Reading the interface between a minibinder and a NUDIX-like protein

Our target is a NUDIX hydrolase domain-like protein from the fungal order Sordariales, possibly one domain of a longer chain. The site combines a glutamate-rich stretch of helix, several strands, and loops that carry both acidic and aromatic side chains.

Here is the target: MSTTIIRTTQNFSFADSLRLFNVSSDAYLSANPTITTLVVSVVVMHNSRVLLIQRAATDGFPLQWECPGGGVDDGDVTLLHAAGRELREESGLIMSHAEAVLDDSTEWEHGNGRCRKITFLARIDSVSQAPLMPAVTLEPTEHQDFVWATKEEVERGLCDGRKLDFAYVGQSDTILHAFGSI

And here is our starting minibinder, 68 residues long: LTKAQRAFVEVLGSFRELAELDPDEAFEDARRRVRRLLGPEASDEEVEALSWRAMRKFAKRVFYLNHR

Predicted structure:
């Protein structure tokens, strides 16, 4: 068999409320014509902990903590696929379910365009149980450390002796929204 | 570090300068840096792929500048 299996799709389910985000970037931008660029971010929840990753020391914003994410491009089948791709690229984890939109109202300008960041709540398939958590594989030129943080650790900004200096104002609020959505 | 890793580090480490450019100019500047660091043996496809990967990560950093 010539198995021309298109390996661009990740098999995952998603909540019905996300149908408007299970579209291509072109379709989304056509429906939201003031927006020119899309960024996605993923809050991954597993065993009541969220994945946080620390930017490498060589980055322009070094050592800050964030959720996986990045820009959407034409190769992403849908915005949800873009979220899964970023999660895999930055953590090695495979998104099994997209649960909710935590925020789709964050916008900024760049050049003559306007950007929107959409943050999803996601789940992964793993047999790992607390206190063991799924293995994370970082790309060391992008990120140098990770934690699986509880709600209380996010609130304190401290996990396993690591100070959680978040990359932007409001990041912890979005993450805490995820815990409220359980 | 591999050549691809160095190119990626160069773009992400220089994002503040690139963020001052319009998006198309920033992409072109990033592509020039990637081509220079990958060297003359790199195909246009390799340069393009790595440039897009870097610029997808770059887009989020522009957000951080605006929301610090």
């Amino acid at each position: 068999m010539s198995t021309t299996i298109i390996r661009t799709t990740q098999n995952f389910s998603f909540a019905d409320s996300l149908r408007l985000f299970n579209v291509s970037s072109d379709a989304y931008l056509s429906a939201n014509p003031t927006i020119t660029t899309l960024v996605v971010s993923v809050v991954v929840m597993h065993n009541s902990r969220v994945l946080l990753i620390q930017r490498a020391a060589t980055d322009g914003f070094p050592l800050q903590w964030e959720c996986p994410g990045g820009g959407v491009d034409d190769g992403d089948v849908t915005l949800l696929h873009a979220a899964g791709r970023e999660l895999r690229e930055e953590s090695g984890l495979i998104m099994s379910h997209a649960e909710a939109v935590l925020d789709d109202s964050t916008e900024w300008e760049h050049g003559n365009g306007r950007c929107r960041k959409i943050t999803f709540l996601a789940r992964i398939d793993s047999v790992s149980q607390a206190p063991l958590m799924p293995a994370v594989t970082l790309e060391p030129t992008e990120h140098q450390d990770f934690v699986w943080a509880t709600k209380e650790e996010v609130e304190r900004g401290l996990c396993d002796g690591r100070k959680l200096d978040f990359a932007y104002v409001g990041q912890s609020d979005t993450i805490l929204h995820a815990f409220g959505s359980i | 570090l591999t050549k691809a890793q160095r190119a990626f580090v160069e773009v992400l480490g220089s994002f503040r300068e690139l963020a001052e450019l319009d998006p198309d100019e920033a992409f072109e500047d990033a592509r020039r840096r990637v081509r220079r660091l990958l060297g003359p043996e790199a195909s246009d496809e390799e340069v393009e792929a790595l440039s897009w990967r870097a610029m997808r990560k770059f887009a989020k950093r522009v957000f951080y500048l605006n929301h610090r």

Every structure here is predicted, and every verdict on binding is computed from those structures rather than measured.

The binder meets the site mainly through its third helix, with further contacts from the first helix, the region just after it, and the C-terminal tail. We compare each mutant with the baseline, meaning the best design so far.

1. Probably, Gly13→Lys/Ala19→Arg leaves the binder holding the target far less tightly, according to the prediction. Both positions lie in the first helix, where Gly13 grazes target Thr58, Asp59 and Gly60, and Ala19 grazes target His110. The mutant cannot be placed reliably on the target. Long side chains may crowd these close approaches, but we cannot say which mutation is responsible. We keep the starting design.

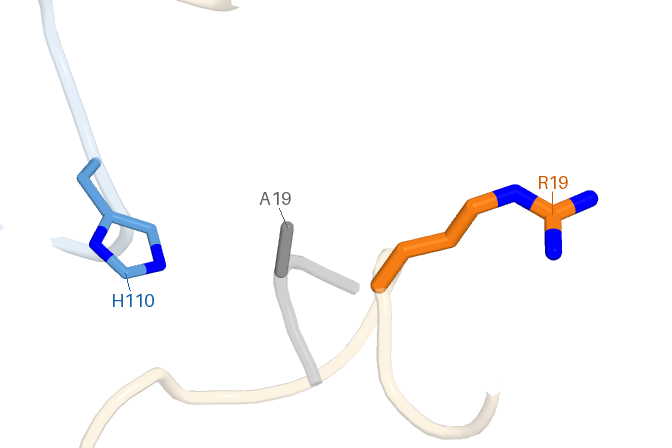
Ala19→Arg near target His110, overlaid on the earlier design's pose, with the old side chain gray, the new one orange and the target blue. These views use one predicted model apiece and draw its polar contacts as dashes; only those that persist from model to model count as bonds in the text.

2. Once Phe8→Met/Lys60→Gly is introduced, the design becomes a far weaker predicted binder. Phe8, in the first helix, rests against target Glu142. Lys60, in the third, forms a salt bridge with target Glu66 and hydrogen bonds to the backbone of target Cys67 and Gly69. Glycine has no side chain to do that work, which could explain why no dependable complex emerges, although the methionine may contribute. Neither mutation is kept.

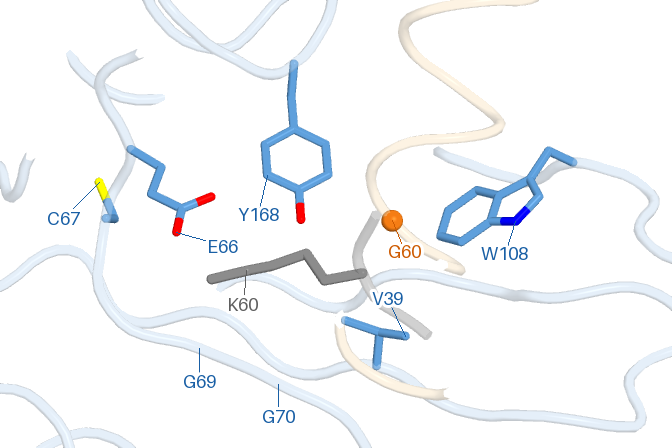
Lys60→Gly, with target residues including Val39, Glu66, Cys67 and Gly69.

3. What His67→Tyr produces is much weaker predicted binding. This tail histidine lies against target Thr106 and Trp108, and its backbone hydrogen bonds to that of target Val169. With tyrosine, the binder's placement becomes uncertain. Perhaps the larger ring cannot fit while the backbones stay paired. The baseline stands.

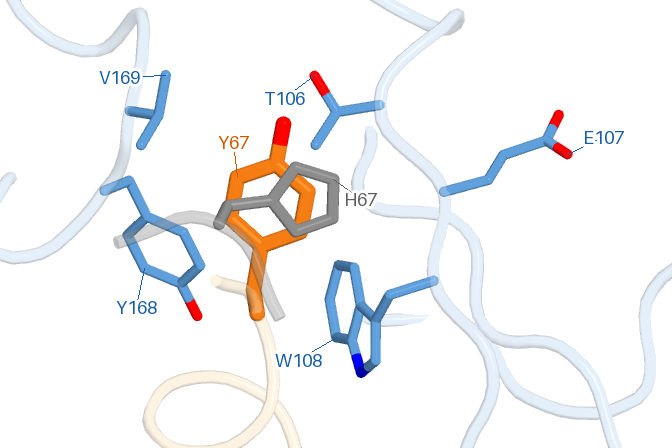
His67→Tyr beside target Thr106, Trp108, Tyr168 and Val169.

4. Asp22→Leu is expected to leave the binder gripping the target far less tightly. Asp22 sits in the loop after the first helix and only brushes target Gly111, yet the mutant has no trustworthy bound arrangement. The contacts do not explain so large a loss. We retain the aspartate.

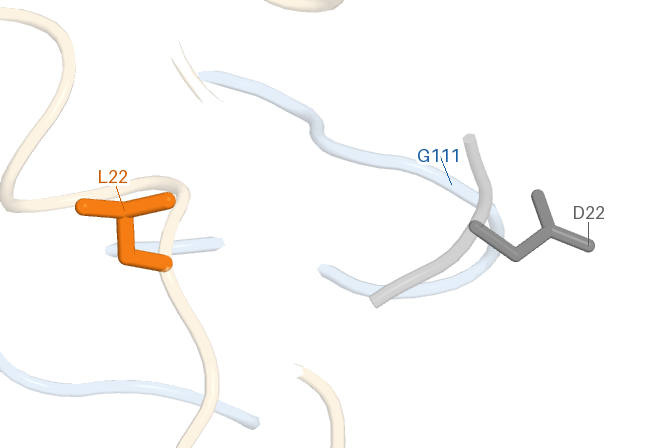
Asp22→Leu near target Gly111, overlaid on the earlier design's pose.

5. Once Glu45→Gln/Arg68→Gln is introduced, the design becomes a tighter binder in the model. Position 45, in the third helix, makes no lasting target contact before or after. At the tail, Arg68 leans on target Phe61, whereas Gln68 just skims target Gln64 and Val169. Elsewhere, binder Phe8, Leu12 and Val62 gain packing against target Thr141, Glu142 and Trp108, respectively, while binder Phe15 leaves target Gly60 and binder Lys57 moves away from the like charge of target Arg85. The binder may be settling differently, though we cannot credit either mutation alone. Both enter the baseline.

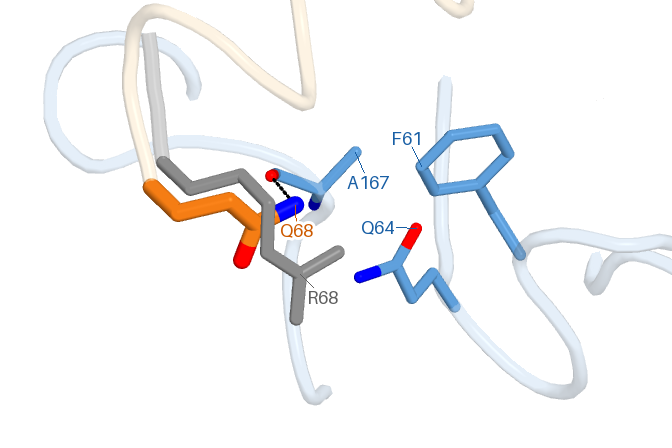
Arg68→Gln with target Phe61, Gln64 and Ala167.

6. What Leu12→Arg/Phe58→Leu produces is far weaker computed binding. Leu12, in the first helix, touches target Glu142 and shares a backbone hydrogen bond with target Gly60. Phe58, in the third, lies against target His110. The mutant gives no convincing complex, so this comparison cannot separate a poorly fitting arginine from a missing aromatic ring. We carry neither forward.

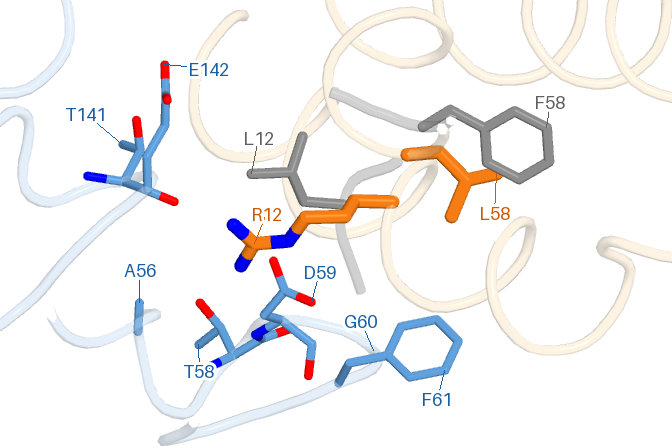
Leu12→Arg/Phe58→Leu overlaid on the earlier design's pose, with target residues including Asp59, Gly60, Thr141 and Glu142.

7. Probably, Leu65→Ile leaves the modelled binder holding on about as tightly. Near the end of the third helix, either side chain rests on target Phe61. That hydrophobic contact seems indifferent to where the side chain branches. The baseline keeps leucine.

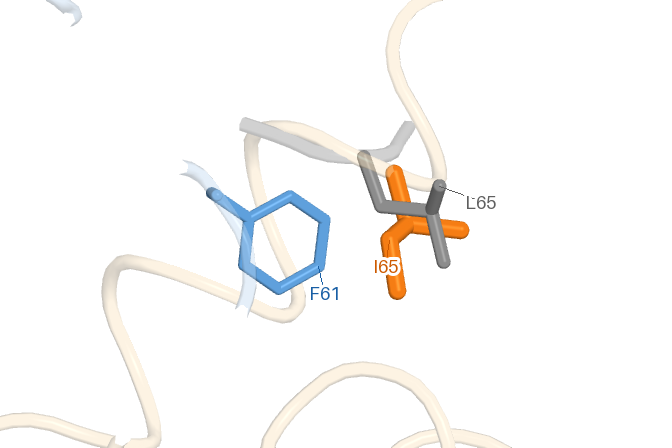
Leu65→Ile beside target Phe61.

8. Once Arg56→Ala is introduced, we expect a much weaker binder. From the third helix, Arg56 forms salt bridges with target Asp73 and Glu89, and its backbone bonds to that of target Gly71. With alanine, the binder's position is unresolved. Alanine could still offer the backbone bond, so the side chain is the likely loss, its attraction to the acids apparently outweighing repulsion from nearby target Arg85. Arginine stays.

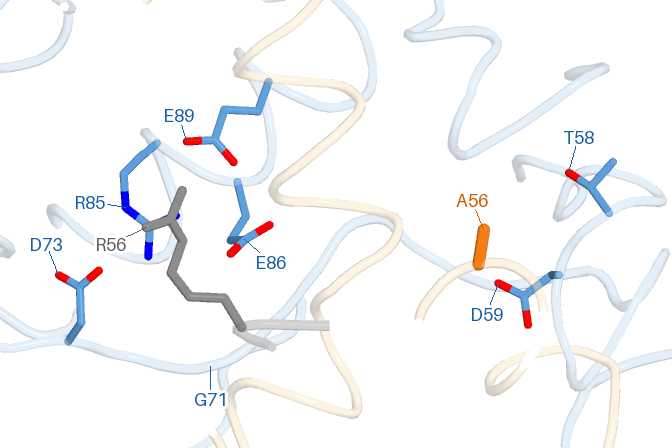
Arg56→Ala overlaid on the earlier design's pose, near target Gly71, Asp73, Arg85 and Glu89.

9. What Arg61→Phe produces, where the target is concerned, is tighter predicted binding. This third-helix arginine pairs with target Asp59, but also sits close to positively charged target Arg55. The new ring lies against target Gly60 and the target's own Phe61. We can infer that aromatic packing without the repulsion is worth more here than the salt bridge. Other contacts shift too: binder Ala19 gains a backbone hydrogen bond to target His110, while binder Leu12 loses its hold on target Gly60 and Glu142. This mutant becomes the baseline.

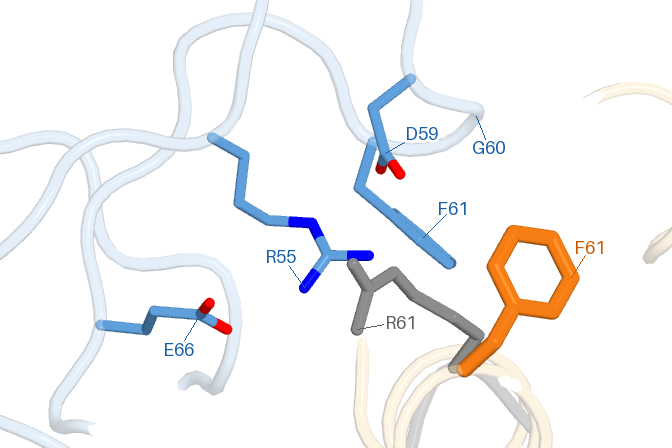
Arg61→Phe among target Arg55, Asp59, Gly60 and Phe61.

10. Arg16→Val/Tyr64→Ser is predicted to leave the binder attached far less tightly. Arg16 reaches from the first helix to hydrogen bond with the backbone of target Gly60. Tyr64, in the third helix, nestles among target Arg55, Phe61, Ala167 and Tyr168 and hydrogen bonds to target Glu66. The shorter replacements probably cannot reach these partners, but without a reliable complex we cannot divide the blame. Both are set aside.

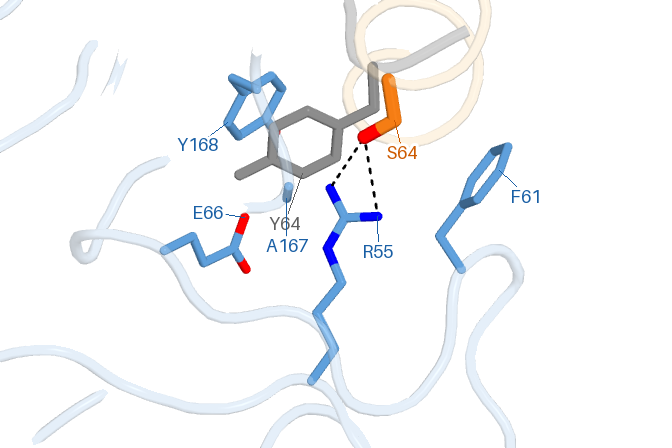
Tyr64→Ser with target Arg55, Phe61, Glu66, Ala167 and Tyr168.

11. Once Arg16→Leu/Lys57→Ala is introduced, the design becomes a far weaker binder by computation. Leucine cannot reproduce the arginine's hydrogen bond to target Gly60. Alanine removes a third-helix charge that pairs with target Glu86, Glu89, Glu90 and Glu142. No clear binding mode remains. Leaving that acidic cluster without its partner is a plausible cause, although this pair does not isolate it. The baseline is unchanged.

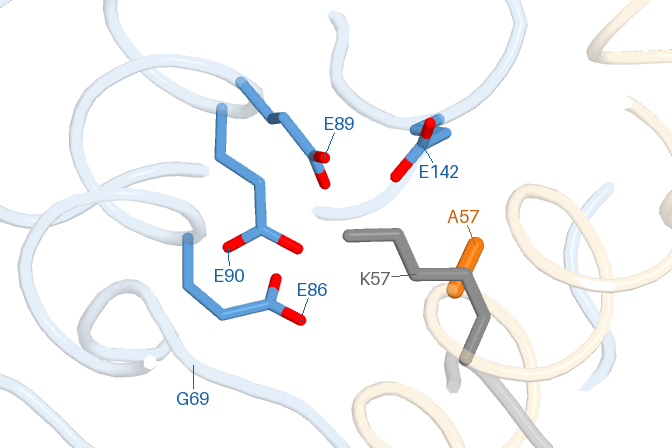
Lys57→Ala overlaid on the earlier design's pose, with target Glu86, Glu89, Glu90 and Glu142.

12. What Tyr64→Asp produces is much weaker modelled binding. Aspartate gains a salt bridge with target Arg55 and still touches target Phe61, but gives up the hydrogen bond to target Glu66 and the packing on target Ala167 and Tyr168. Binder Lys60 also loses contacts with target Cys67 and Gly69. A new charge pair seems a poor exchange for a ring that fills this space, a reading that also fits the serine mutant. We keep tyrosine.

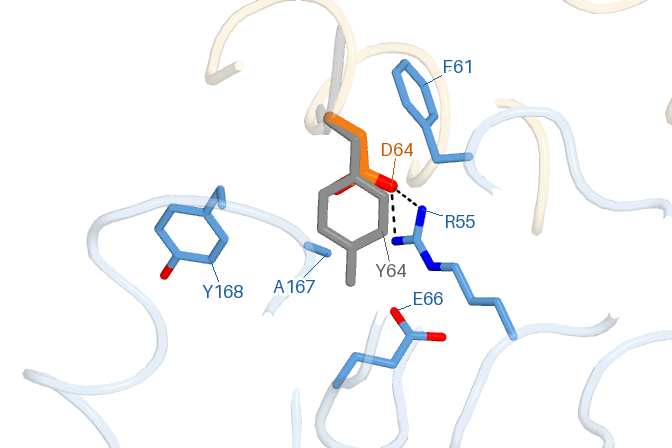
Tyr64→Asp among target Arg55, Phe61, Glu66, Ala167 and Tyr168.

13. Probably, Phe63→His leaves the binder with a far looser predicted hold. In the third helix, Phe63 contacts target Thr106, Trp108, Lys117 and Tyr168. Histidine keeps these except Lys117, while binder Lys60 loses its bond to target Cys67 and binder His67 parts from target Thr106. The smaller, more polar ring presumably suits this aromatic patch less well. Phenylalanine remains.

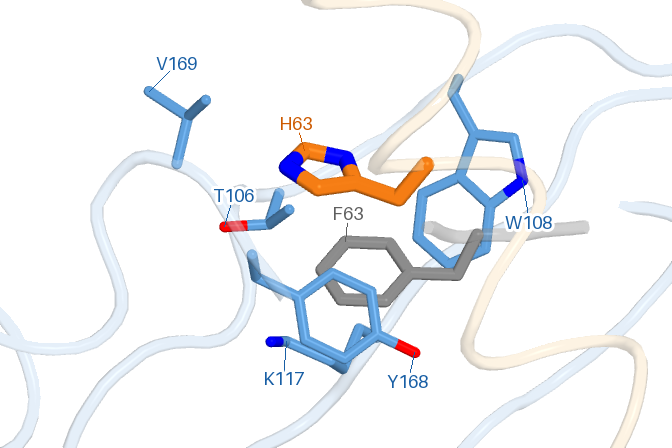
Phe63→His beside target Thr106, Trp108, Lys117 and Tyr168.

14. Once Lys57→Thr/His67→Val is introduced, the prediction is for a much weaker binder. Threonine cannot replace the lysine's salt bridges to the target's glutamate cluster, and valine lacks the ring that rests on target Thr106, Trp108 and Tyr168. The mutant's placement is too uncertain to inspect, and either loss could matter. We stay with the baseline.

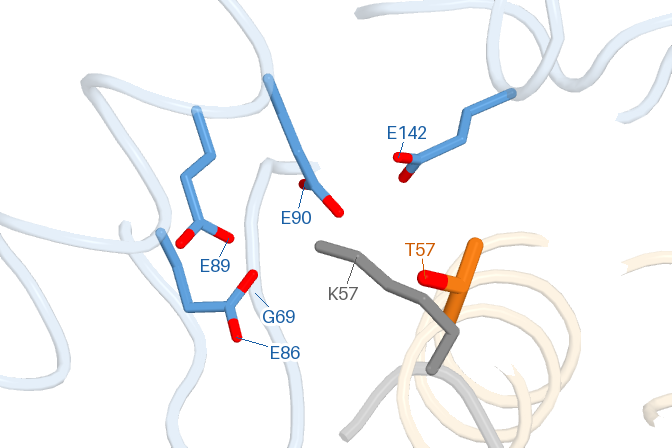
Lys57→Thr overlaid on the earlier design's pose, near target Glu86, Glu89, Glu90 and Glu142.

15. What Leu12→Gln/Trp52→Arg produces is tighter computed binding. In this baseline Leu12 only grazes target Thr141, whereas glutamine hydrogen bonds to that residue's backbone and to target Asp59. In the third helix, Trp52 lies against target Asp73, whereas arginine forms salt bridges with target Asp73 and Asp74. Binder Asp22 also gains contact with target Asn112, though some bonds go, including that from binder Arg16 to target Gly60. Each mutation gives a polar surface a polar partner, so either or both may help. Together they join the baseline.

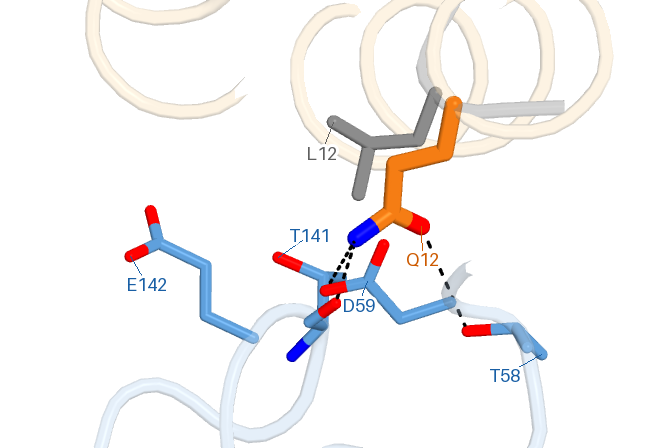
Leu12→Gln with target Thr58, Asp59, Thr141 and Glu142.

16. Asp22→Pro/Phe58→Leu is expected to leave the binder holding the target about as tightly. Proline gives up the aspartate's hydrogen bonds to target Asn112 and merely brushes target Gly111, while Leu58 loses touch with target His110. Gains elsewhere, such as binder Arg53 bonding to target Thr141, may compensate. So position 22 need not be acidic here, and suspicion in the sixth mutant shifts toward Arg12, although the backgrounds differ. We adopt neither mutation.

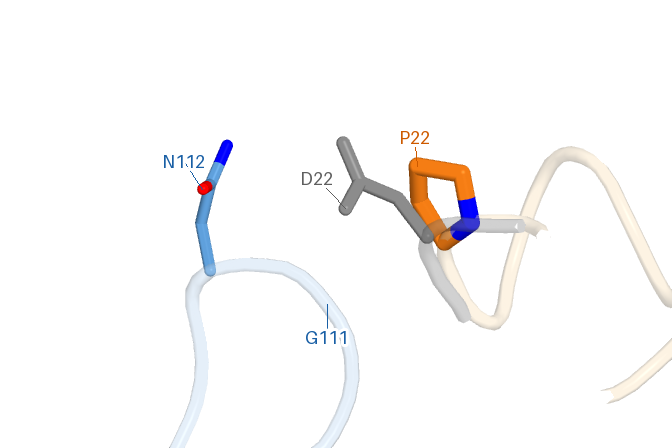
Asp22→Pro beside target Gly111 and Asn112.

17. Once Asn66→Gln is introduced, the design is predicted to be neither appreciably tighter nor weaker as a binder. At the end of the third helix, both amides lie against target Trp108, suggesting there is room for the extra length but no reward for it. Asparagine stays.

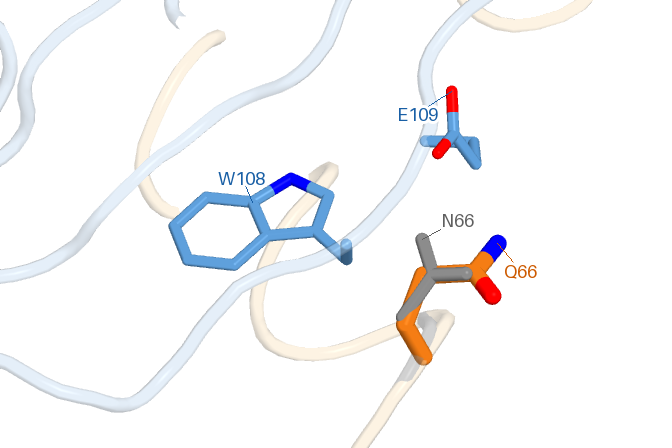
Asn66→Gln near target Trp108 and Glu109.

18. What Val9→Arg/Ala59→Leu produces is essentially unaltered predicted binding. In the first helix, Arg9 meets target Thr58 and Thr141 just as valine does. In the third, Ala59 lightly touches target Val39, Gly71 and Trp108, while leucine settles against target Thr37 and Gly71. Losses elsewhere, including the salt bridge from binder Lys57 to target Glu142, may offset that packing. The baseline holds.

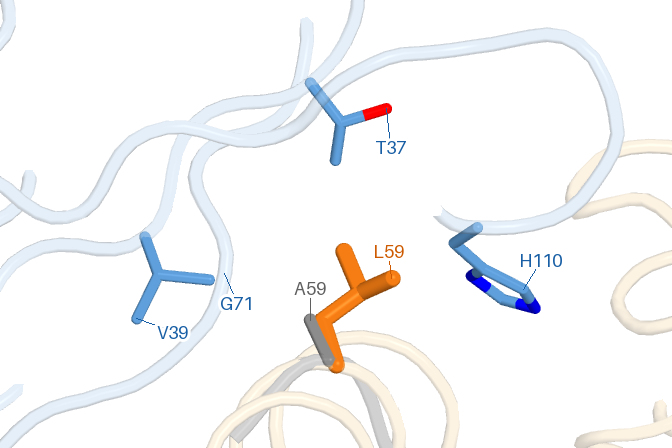
Ala59→Leu with target Thr37, Val39, Gly71 and His110.

The best design overall is the fifteenth mutant, carrying Leu12→Gln/Glu45→Gln/Trp52→Arg/Arg61→Phe/Arg68→Gln. Its interface is modelled with confidence, and its predicted binding is far stronger than that of the start.

Here is its sequence: LTKAQRAFVEVQGSFRELAELDPDEAFEDARRRVRRLLGPEASDQEVEALSRRAMRKFAKFVFYLNHQ

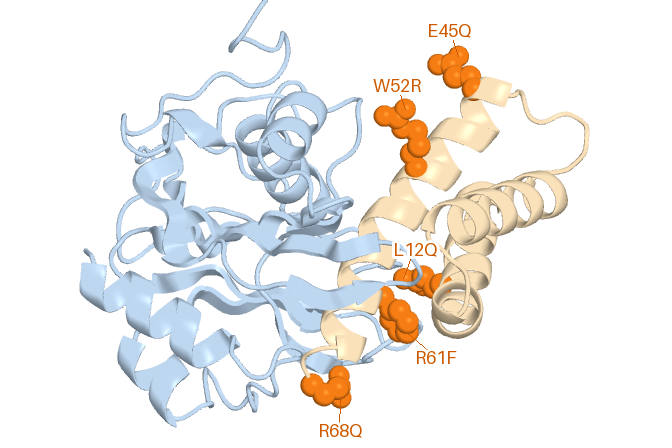
The whole final complex, with the target pale blue, the binder pale orange and the side chains that differ from the start as orange spheres.

So what does this target want? The predictions favor a third helix that offers positive charge to the target's acids: binder Arg56 to Asp73 and Glu89, binder Lys57 to the glutamate cluster, binder Lys60 to Glu66, and binder Arg52 to Asp73 and Asp74. Of these, only Arg56 is tested alone. Farther along, they favor aromatic rings, with binder Phe61 on target Phe61, binder Phe63 against target Trp108 and Tyr168, and binder Tyr64 bonding to target Glu66. They also favor histidine over tyrosine at binder position 67 and, alongside Arg52, a hydrogen-bonding glutamine at 12.

Conservative swaps at binder positions 65 and 66 make little computed difference. What the predictions disfavor is stripping away the basic side chains that face acids, shrinking the rings at 63 and 64, leucine at 22, and long basic residues at 13 and 19 together. Nor do they reward positive charge everywhere: at binder position 61, beside target Arg55, they prefer a neutral ring.